User: A loop methionine sits in the binding site of my target, the PRC barrel domain of ribosome maturation factor RimM from Dehalococcoides mccartyi. How does this nanobody meet it?

Target: KGVYYDFQLIGLEVTDLSGNRIGQIKEILHMPSNDIYVSSYGAKEALIPAVKDVVKEINLQKGQVIIDPIPGL

Starting nanobody: EVQLVESGGGLVQAGGSLRLSCAASGFTGRIDLMTWYRQAPGKEREWVAAITRDGIPFYADSVKGRFTISRDNSKNTVYLQMNSLKPEDTAVYYCNVVTLSREGKGKEYWGQGTQVTVSS

Co-folded model of the target and the binder:
């Protein structure tokens, strides 16, 4: 049920719902509360909560994770 | 010593607003992710909203458009502005902080919680 090993997720490109590139997963933090994807884009890092309302799709064939970081304004 | 202190909870009528604060102290490094969770009686704890060090916000579908998360890095404080409150928002709200060490190890810290009660 959406269970993935770290090696399957590391290297996936992270995009928002509009297709904007957020970064690439370099690490997964396994916290008691929920997993957190560490995404890098250049020198920037973003910690993305791996919860159902944030991570909308994981597509291993395309190498992509789609997230919803900002509600539309 | 690491401490997270929530405040701003209370009783409000449906449609009203509250602003929660979580003040973080005792951290010697950066705070990489600040998160609000909530837990209603008899229910599992629910993830509500989070904000990254760089200010990128995330929201649960149930609160989008009504809640706004923000942070003040000068005070190491995260805020949750809650508008258009519904009885379903009644819960104890908890602040959570995740830090990431230079070695890539994550640590998680919790506050004590603040009660929010929304009456109809």
């Amino acid at each position: 049920k959406g269970v993935y090993y770290d090696f399957q997720l590391i290297g996936l490109e992270v995009t928002d719902l509009s297709g904007n590139r957020i970064g690439q997963i370099k690490e997964i933090l396994h916290m008691p509360s929920n997993d957190i994807y560490v995404s890098s884009y250049g020198a920037k890092e973003a910690l993305i909560p791996a919860v159902k309302d944030v991570v909308k799709e994981i597509n291993l064939q395309k190498g992509q994770v789609i997230i919803d970081p900002i509600p539309g304004l | 010593e690491v401490q997270l202190v929530e405040s701003g909870g209370g009783l409000v009528q449906a449609g009203g607003s509250l602003r929660l604060s979580c003040a973080a102290s005792g951290f010697t490094g950066r705070i990489d992710l600040m998160t609000w969770y909530r837990q209603a009686p008899g229910k599992e704890r629910e993830w509500v909203a989070a904000i990254t060090r760089d200010g990128i916000p995330f929201y649960a579908d149930s609160v989008k458009g009504r809640f706004t998360i923000s942070r003040d890095n000068s005070k190491n404080t995260v805020y949750l502005q809650m508008n258009s409150l519904k009885p379903e928002d009644t819960a104890v709200y908890y602040c959570n902080v995740v830090t990431l060490s230079r070695e890539g190890k994550g640590k998680e810290y919790w506050g004590q919680g603040t009660q929010v009660t929304v009456s109809s």

Advisor: All structures and binding outcomes here are computed, not measured. The binder's W47 and F58 rest on a nonpolar patch around target P49 and V54, while its Y37 and E108 hydrogen-bond to the loop carrying that methionine, M31. Each mutant is compared with the parent sequence, the best binder so far.

User: Does swapping D to M at position 32 and L to K at position 33 tighten or loosen binding?

Advisor: Predicted binding is far looser. In the parent sequence, both CDR1 residues touch target L47, and L33 also meets target I36. The mutant has no reliable placement, so its contacts cannot explain the loss, though lysine's charge may suit that nonpolar surface poorly.

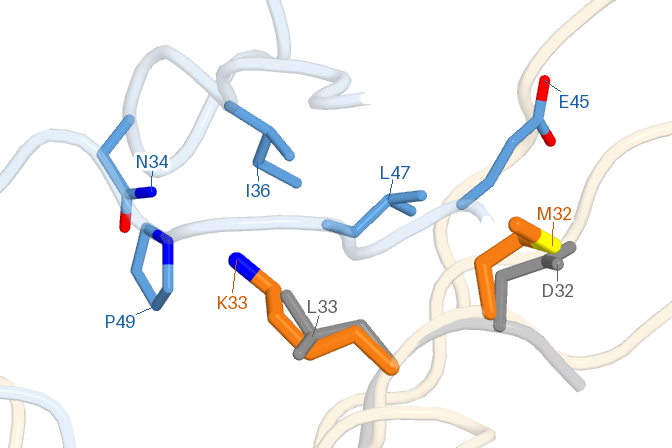
D to M at position 32 and L to K at position 33, overlaid on the parent's pose near target I36 and L47, with old side chains gray, new ones orange and target residues blue. In every panel, a dashed line is a polar contact in that particular model; a bond that most other predictions lack is treated as absent in the text.

User: Is binding preserved with F to I at position 58 and Y to H at position 59?

Advisor: No, predicted binding is reduced. In CDR2, F58 lies against target I48, P49, V54 and P69, whereas isoleucine reaches only I70. Histidine loses tyrosine's faint touch on target D53. Vacating the nonpolar patch is the likelier cost.

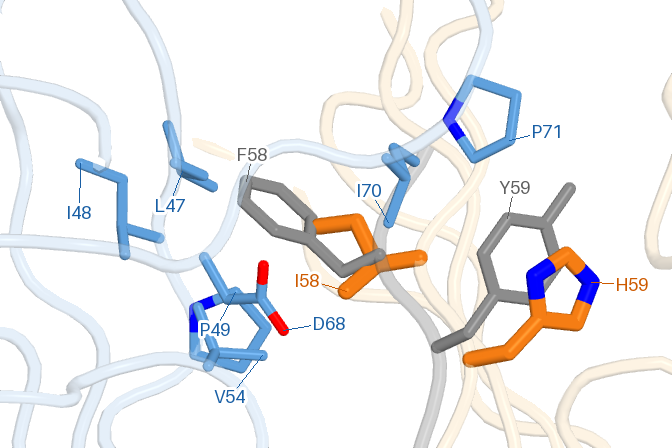
F to I at position 58 and Y to H at position 59, near target P49, V54 and I70.

User: Do F to Y at position 58 and G to Y at position 104 disrupt association?

Advisor: No, modelled association is essentially unaffected. The binder's Y58 keeps an aromatic ring against target I48, P49 and V54, though it loses P69. In CDR3, Y104 finds no lasting contact.

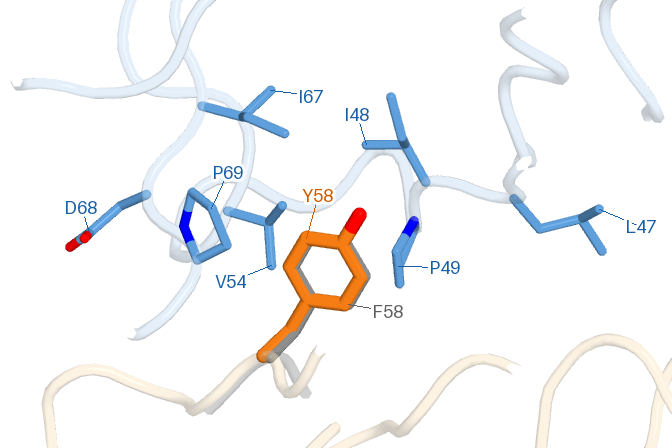
F to Y at position 58, near target I48, P49 and V54.

User: Are P to I at position 57 and Y to W at position 59 deleterious?

Advisor: No, they are predicted to be neutral. The binder's I57 trades proline's packing against target I70 for a backbone hydrogen bond, and its W59 settles against that same residue, with no net benefit.

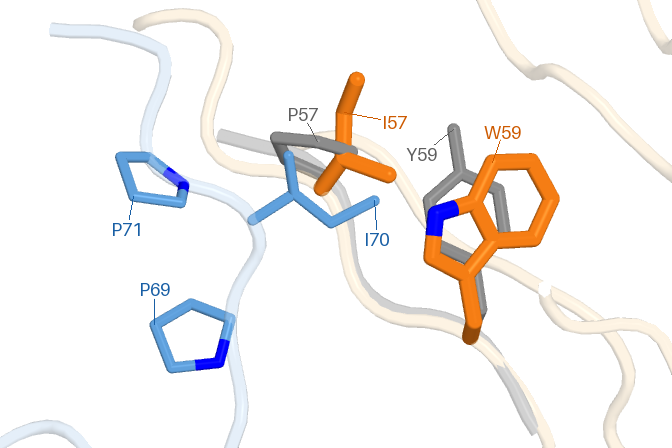
P to I at position 57 and Y to W at position 59, near target I70.

User: Say whether K to M at position 107 with E to L at position 108 raises binding.

Advisor: It doesn't; predicted binding falls sharply. Binder position 107 only grazes target M31 either way. Leucine at 108 still touches M31 but cannot make glutamate's hydrogen bond to target S33, a plausible cost. The binder's V98 also loses M31.

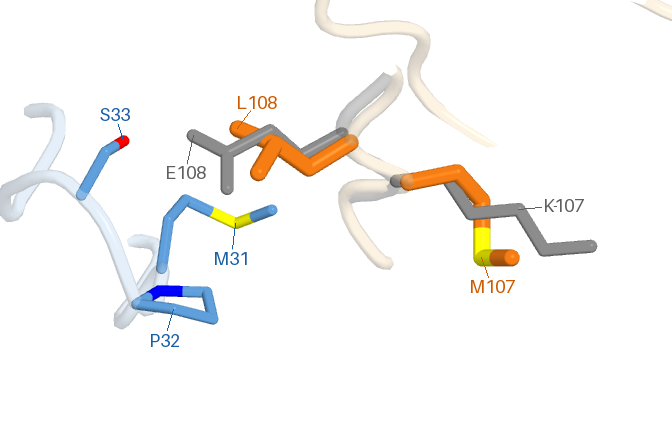
K to M at position 107 and E to L at position 108, near target M31 and S33.

User: Is the mutant with G to L at position 55 and L to R at position 100 a poorer binder?

Advisor: No, it is predicted to bind better, and becomes the parent sequence. In CDR3, R100 keeps leucine's contact with target L29 and adds salt bridges to target E27 and E45. Binder position 55 makes no stable contact before or after, so charge pairing is the likelier explanation, although the swaps come together.

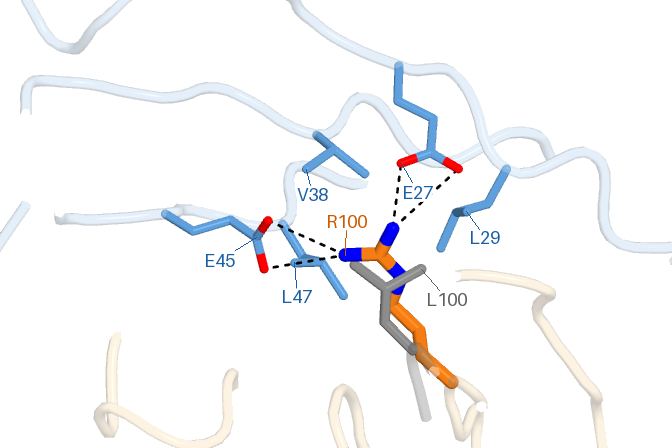
L to R at position 100, near target E27, L29 and E45.

User: With T to I at position 52 and G to R at position 106, is binding tighter or looser?

Advisor: Looser, by prediction. The binder's I52 now presses on target A46 and L47, and its R106 on target L29. However, binder R100 loses target E27 and L29, and binder V98 loses target I36. The new arginine may displace the existing one.

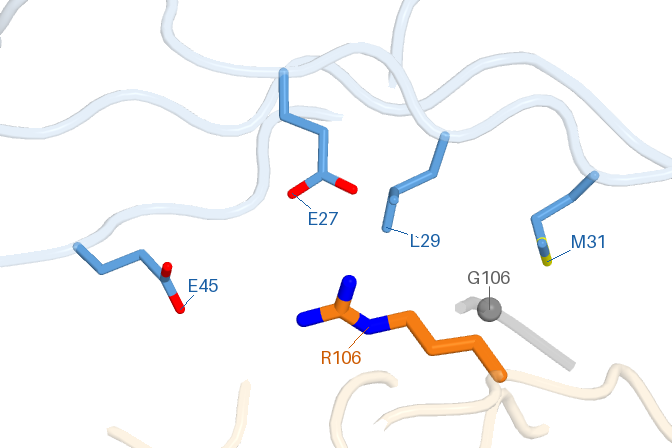
G to R at position 106, near target E27 and L29.

User: Does binding survive P to A at position 57 and T to N at position 99?

Advisor: It is predicted to improve, and both swaps join the parent sequence. The binder's A57 keeps the backbone hydrogen bond that proline by now makes with target I70, but loses the packing; its N99 stays off the target. Elsewhere, binder L55 gains a backbone bond to target G72, and binder L33 and F58 reach target L47 and I67, respectively. Removing proline may let CDR2 settle differently.

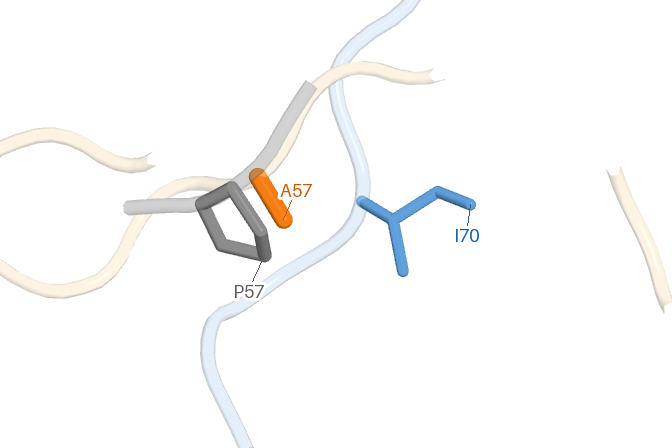
P to A at position 57, beside target I70.

User: Is association disrupted by L to W at position 33 and Y to F at position 59?

Advisor: Yes, severely, in the prediction. The binder's W33 touches target I36 and P49 as well as L47, and its F59 keeps target I70. Yet binder L55 loses its bond to target G72, and binder R100 its packing against target E45. Tryptophan's bulk may shift the fit, but the contacts hardly explain so large a drop.

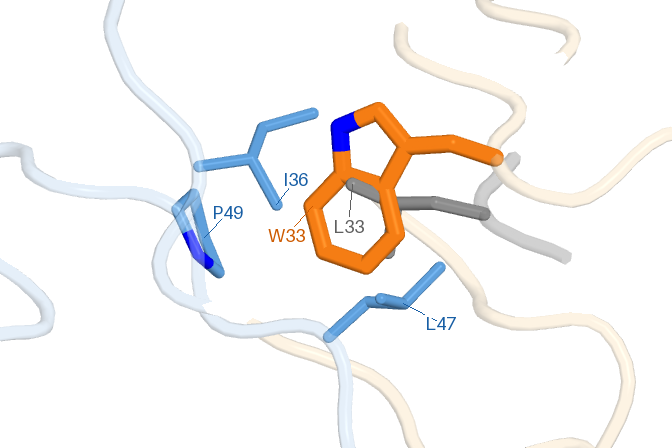
L to W at position 33, near target I36, L47 and P49.

User: Do D to N at position 32 and T to G at position 52 harm binding?

Advisor: No, the computed effect is neutral. Asparagine touches target L47 as aspartate does, and glycine gives up only a glancing contact there. Neither the negative charge nor the threonine side chain seems essential.

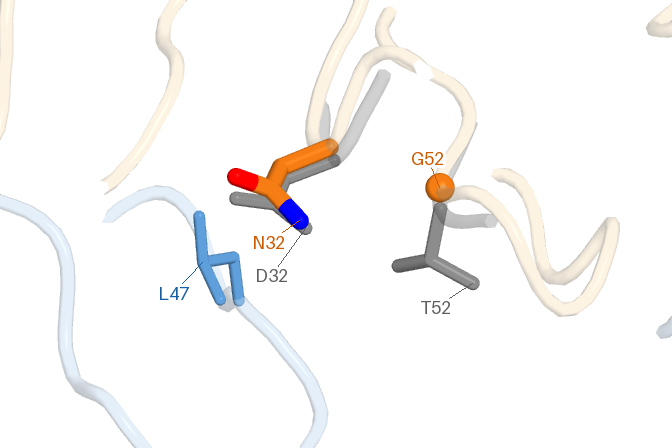
D to N at position 32 and T to G at position 52, near target L47.

User: Does F to K at position 58 with Y to N at position 59 raise binding?

Advisor: No, it greatly lowers predicted binding. The binder's K58 forms a salt bridge and hydrogen bond with target D68 but abandons I48, P49, I67 and P69, while its N59 only brushes target I70. The polar bonds apparently cannot replace aromatic packing.

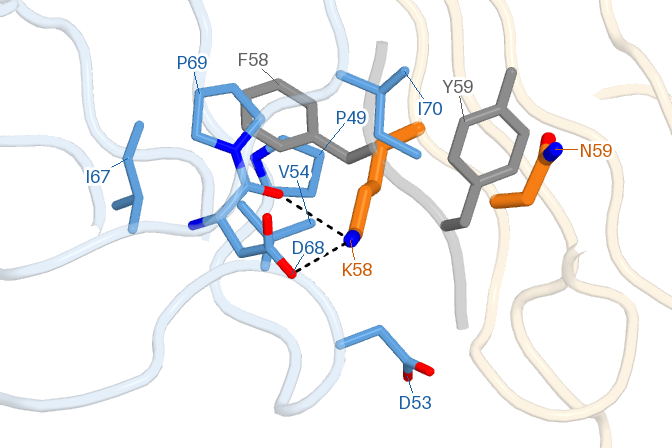
F to K at position 58 and Y to N at position 59, near target V54, D68 and I70.

User: Do D to T at position 32 and E to N at position 108 make a poorer binder?

Advisor: Yes, a poorer one is predicted. The binder's T32 scarcely reaches target L47, and its N108 keeps the hydrogen bond to target S33 but loses M31. Glutamate's length may matter, though either swap could be responsible.

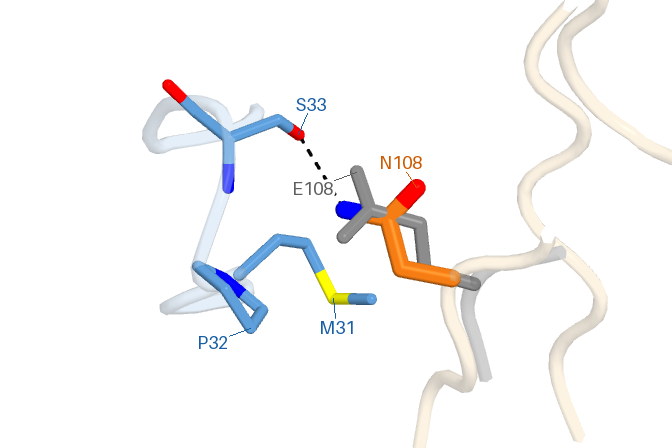
E to N at position 108, near target M31 and S33.

User: Do G to R at position 104 and G to A at position 106 tighten or loosen binding?

Advisor: Neither; expected binding is about the same. The binder's R104 forms a salt bridge with target E45, and its A106 meets target L29 and M31. Binder R100 loses its packing against E45, perhaps offsetting those gains.

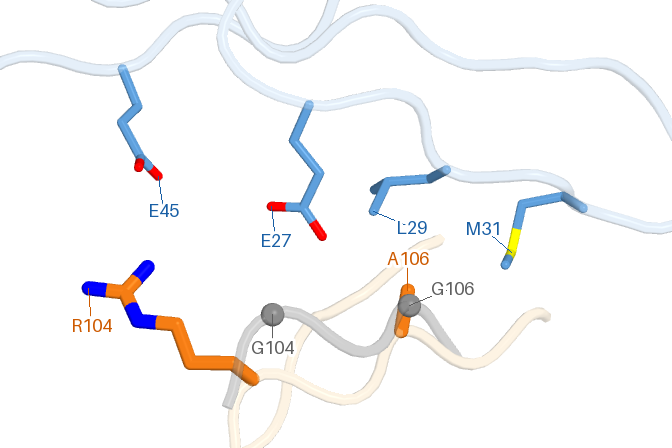
G to R at position 104 and G to A at position 106, near target L29, M31 and E45.

User: Is binding preserved with L to G at position 55 and K to Y at position 107?

Advisor: Yes, predicted binding is essentially preserved, and the parent sequence stays. Glycine loses leucine's packing against target G72 but keeps the backbone bond, which needs no side chain. Tyrosine, like lysine, merely skims target M31.

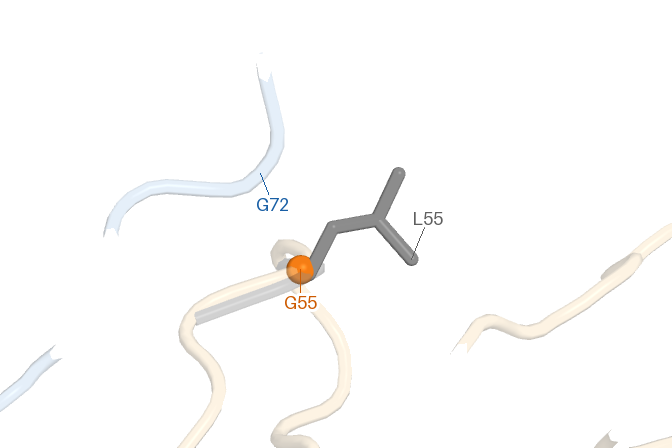
L to G at position 55, beside target G72.

User: Do G to F at position 29 and I to M at position 56 disrupt association?

Advisor: No, modelled association is promoted, and both swaps enter the parent sequence. The binder's M56 keeps isoleucine's contact with target P69 and also reaches target I22, plausibly because methionine is longer and more flexible. Binder F29 has no persistent contact, though an indirect contribution remains possible.

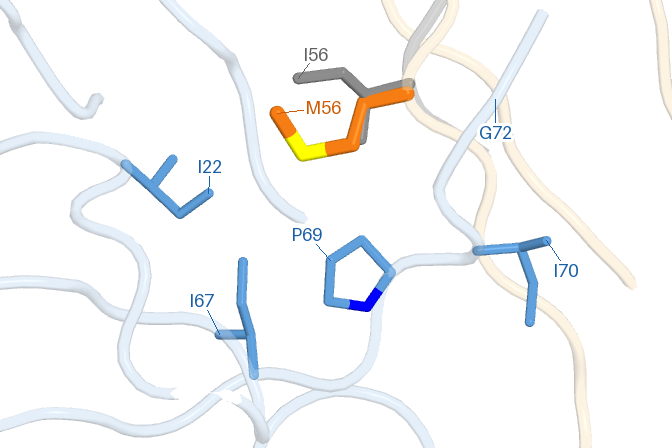
I to M at position 56, near target I22 and P69.

User: Are M to W at position 56 and F to L at position 58 deleterious?

Advisor: Yes, they are predicted to be. Tryptophan retains target I22 and P69, but leucine loses phenylalanine's contacts with target I48, I67 and D68. The smaller side chain probably underfills the patch.

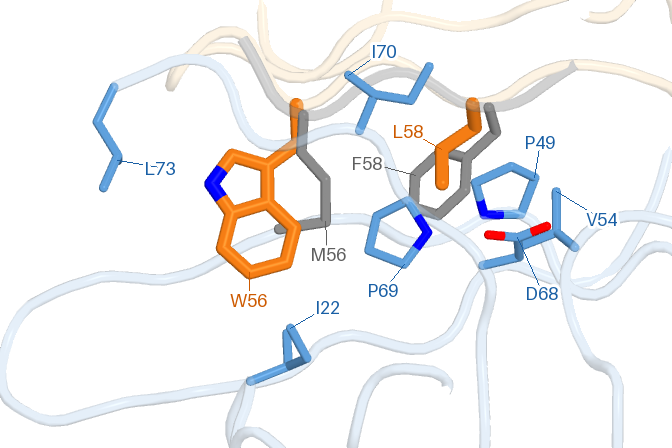
M to W at position 56 and F to L at position 58, near target I22, V54 and P69.

User: Is the mutant with D to R at position 32 and G to Y at position 106 a poorer binder?

Advisor: No, it is computed to be equivalent. The binder's R32 adds a salt bridge to target E45, while its Y106 hydrogen-bonds to E45 and lies against target L29 and L47. Binder R100 loses target E27 and V38, so the changes may cancel.

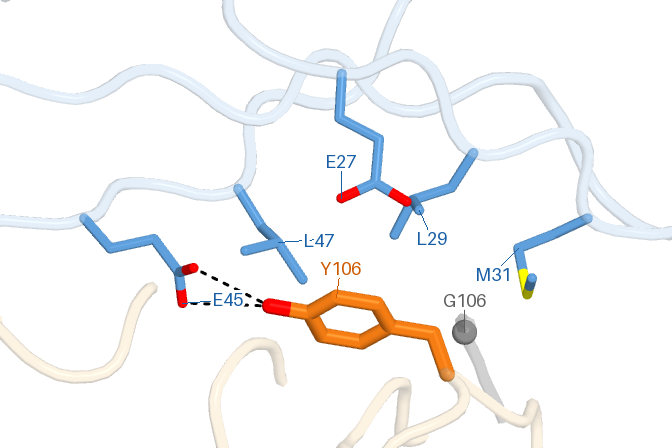
G to Y at position 106, near target L29, E45 and L47.

User: Which design is best overall?

Advisor: The best predicted binder is: EVQLVESGGGLVQAGGSLRLSCAASGFTFRIDLMTWYRQAPGKEREWVAAITRDLMAFYADSVKGRFTISRDNSKNTVYLQMNSLKPEDTAVYYCNVVNRSREGKGKEYWGQGTQVTVSS

It carries G to F at position 29, G to L at position 55, I to M at position 56, P to A at position 57, T to N at position 99 and L to R at position 100. It is predicted to bind far better than the start, with a confidently modelled interface.

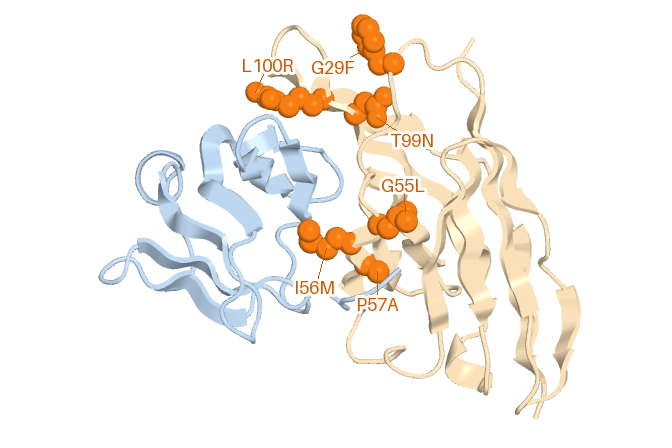
The final complex, with the target pale blue, the binder pale orange and side chains that differ from the start as orange spheres.

User: What does this target want from a binder?

Advisor: The predictions favor an aromatic ring at binder position 58, alongside W47, on the patch around target P49 and V54. They also favor arginine at 100 against target E27 and E45, and glutamate at 108 spanning target M31 and S33. In CDR2, they favor methionine at 56 reaching target I22, and alanine at 57 with its backbone bonded to target I70.

They disfavor lysine or tryptophan in place of binder L33, nonaromatic residues at 58, and leucine or asparagine at 108. Extra contacts that cost binder R100 its own bring no predicted gain. Because the swaps come in pairs, each single-position preference remains an inference.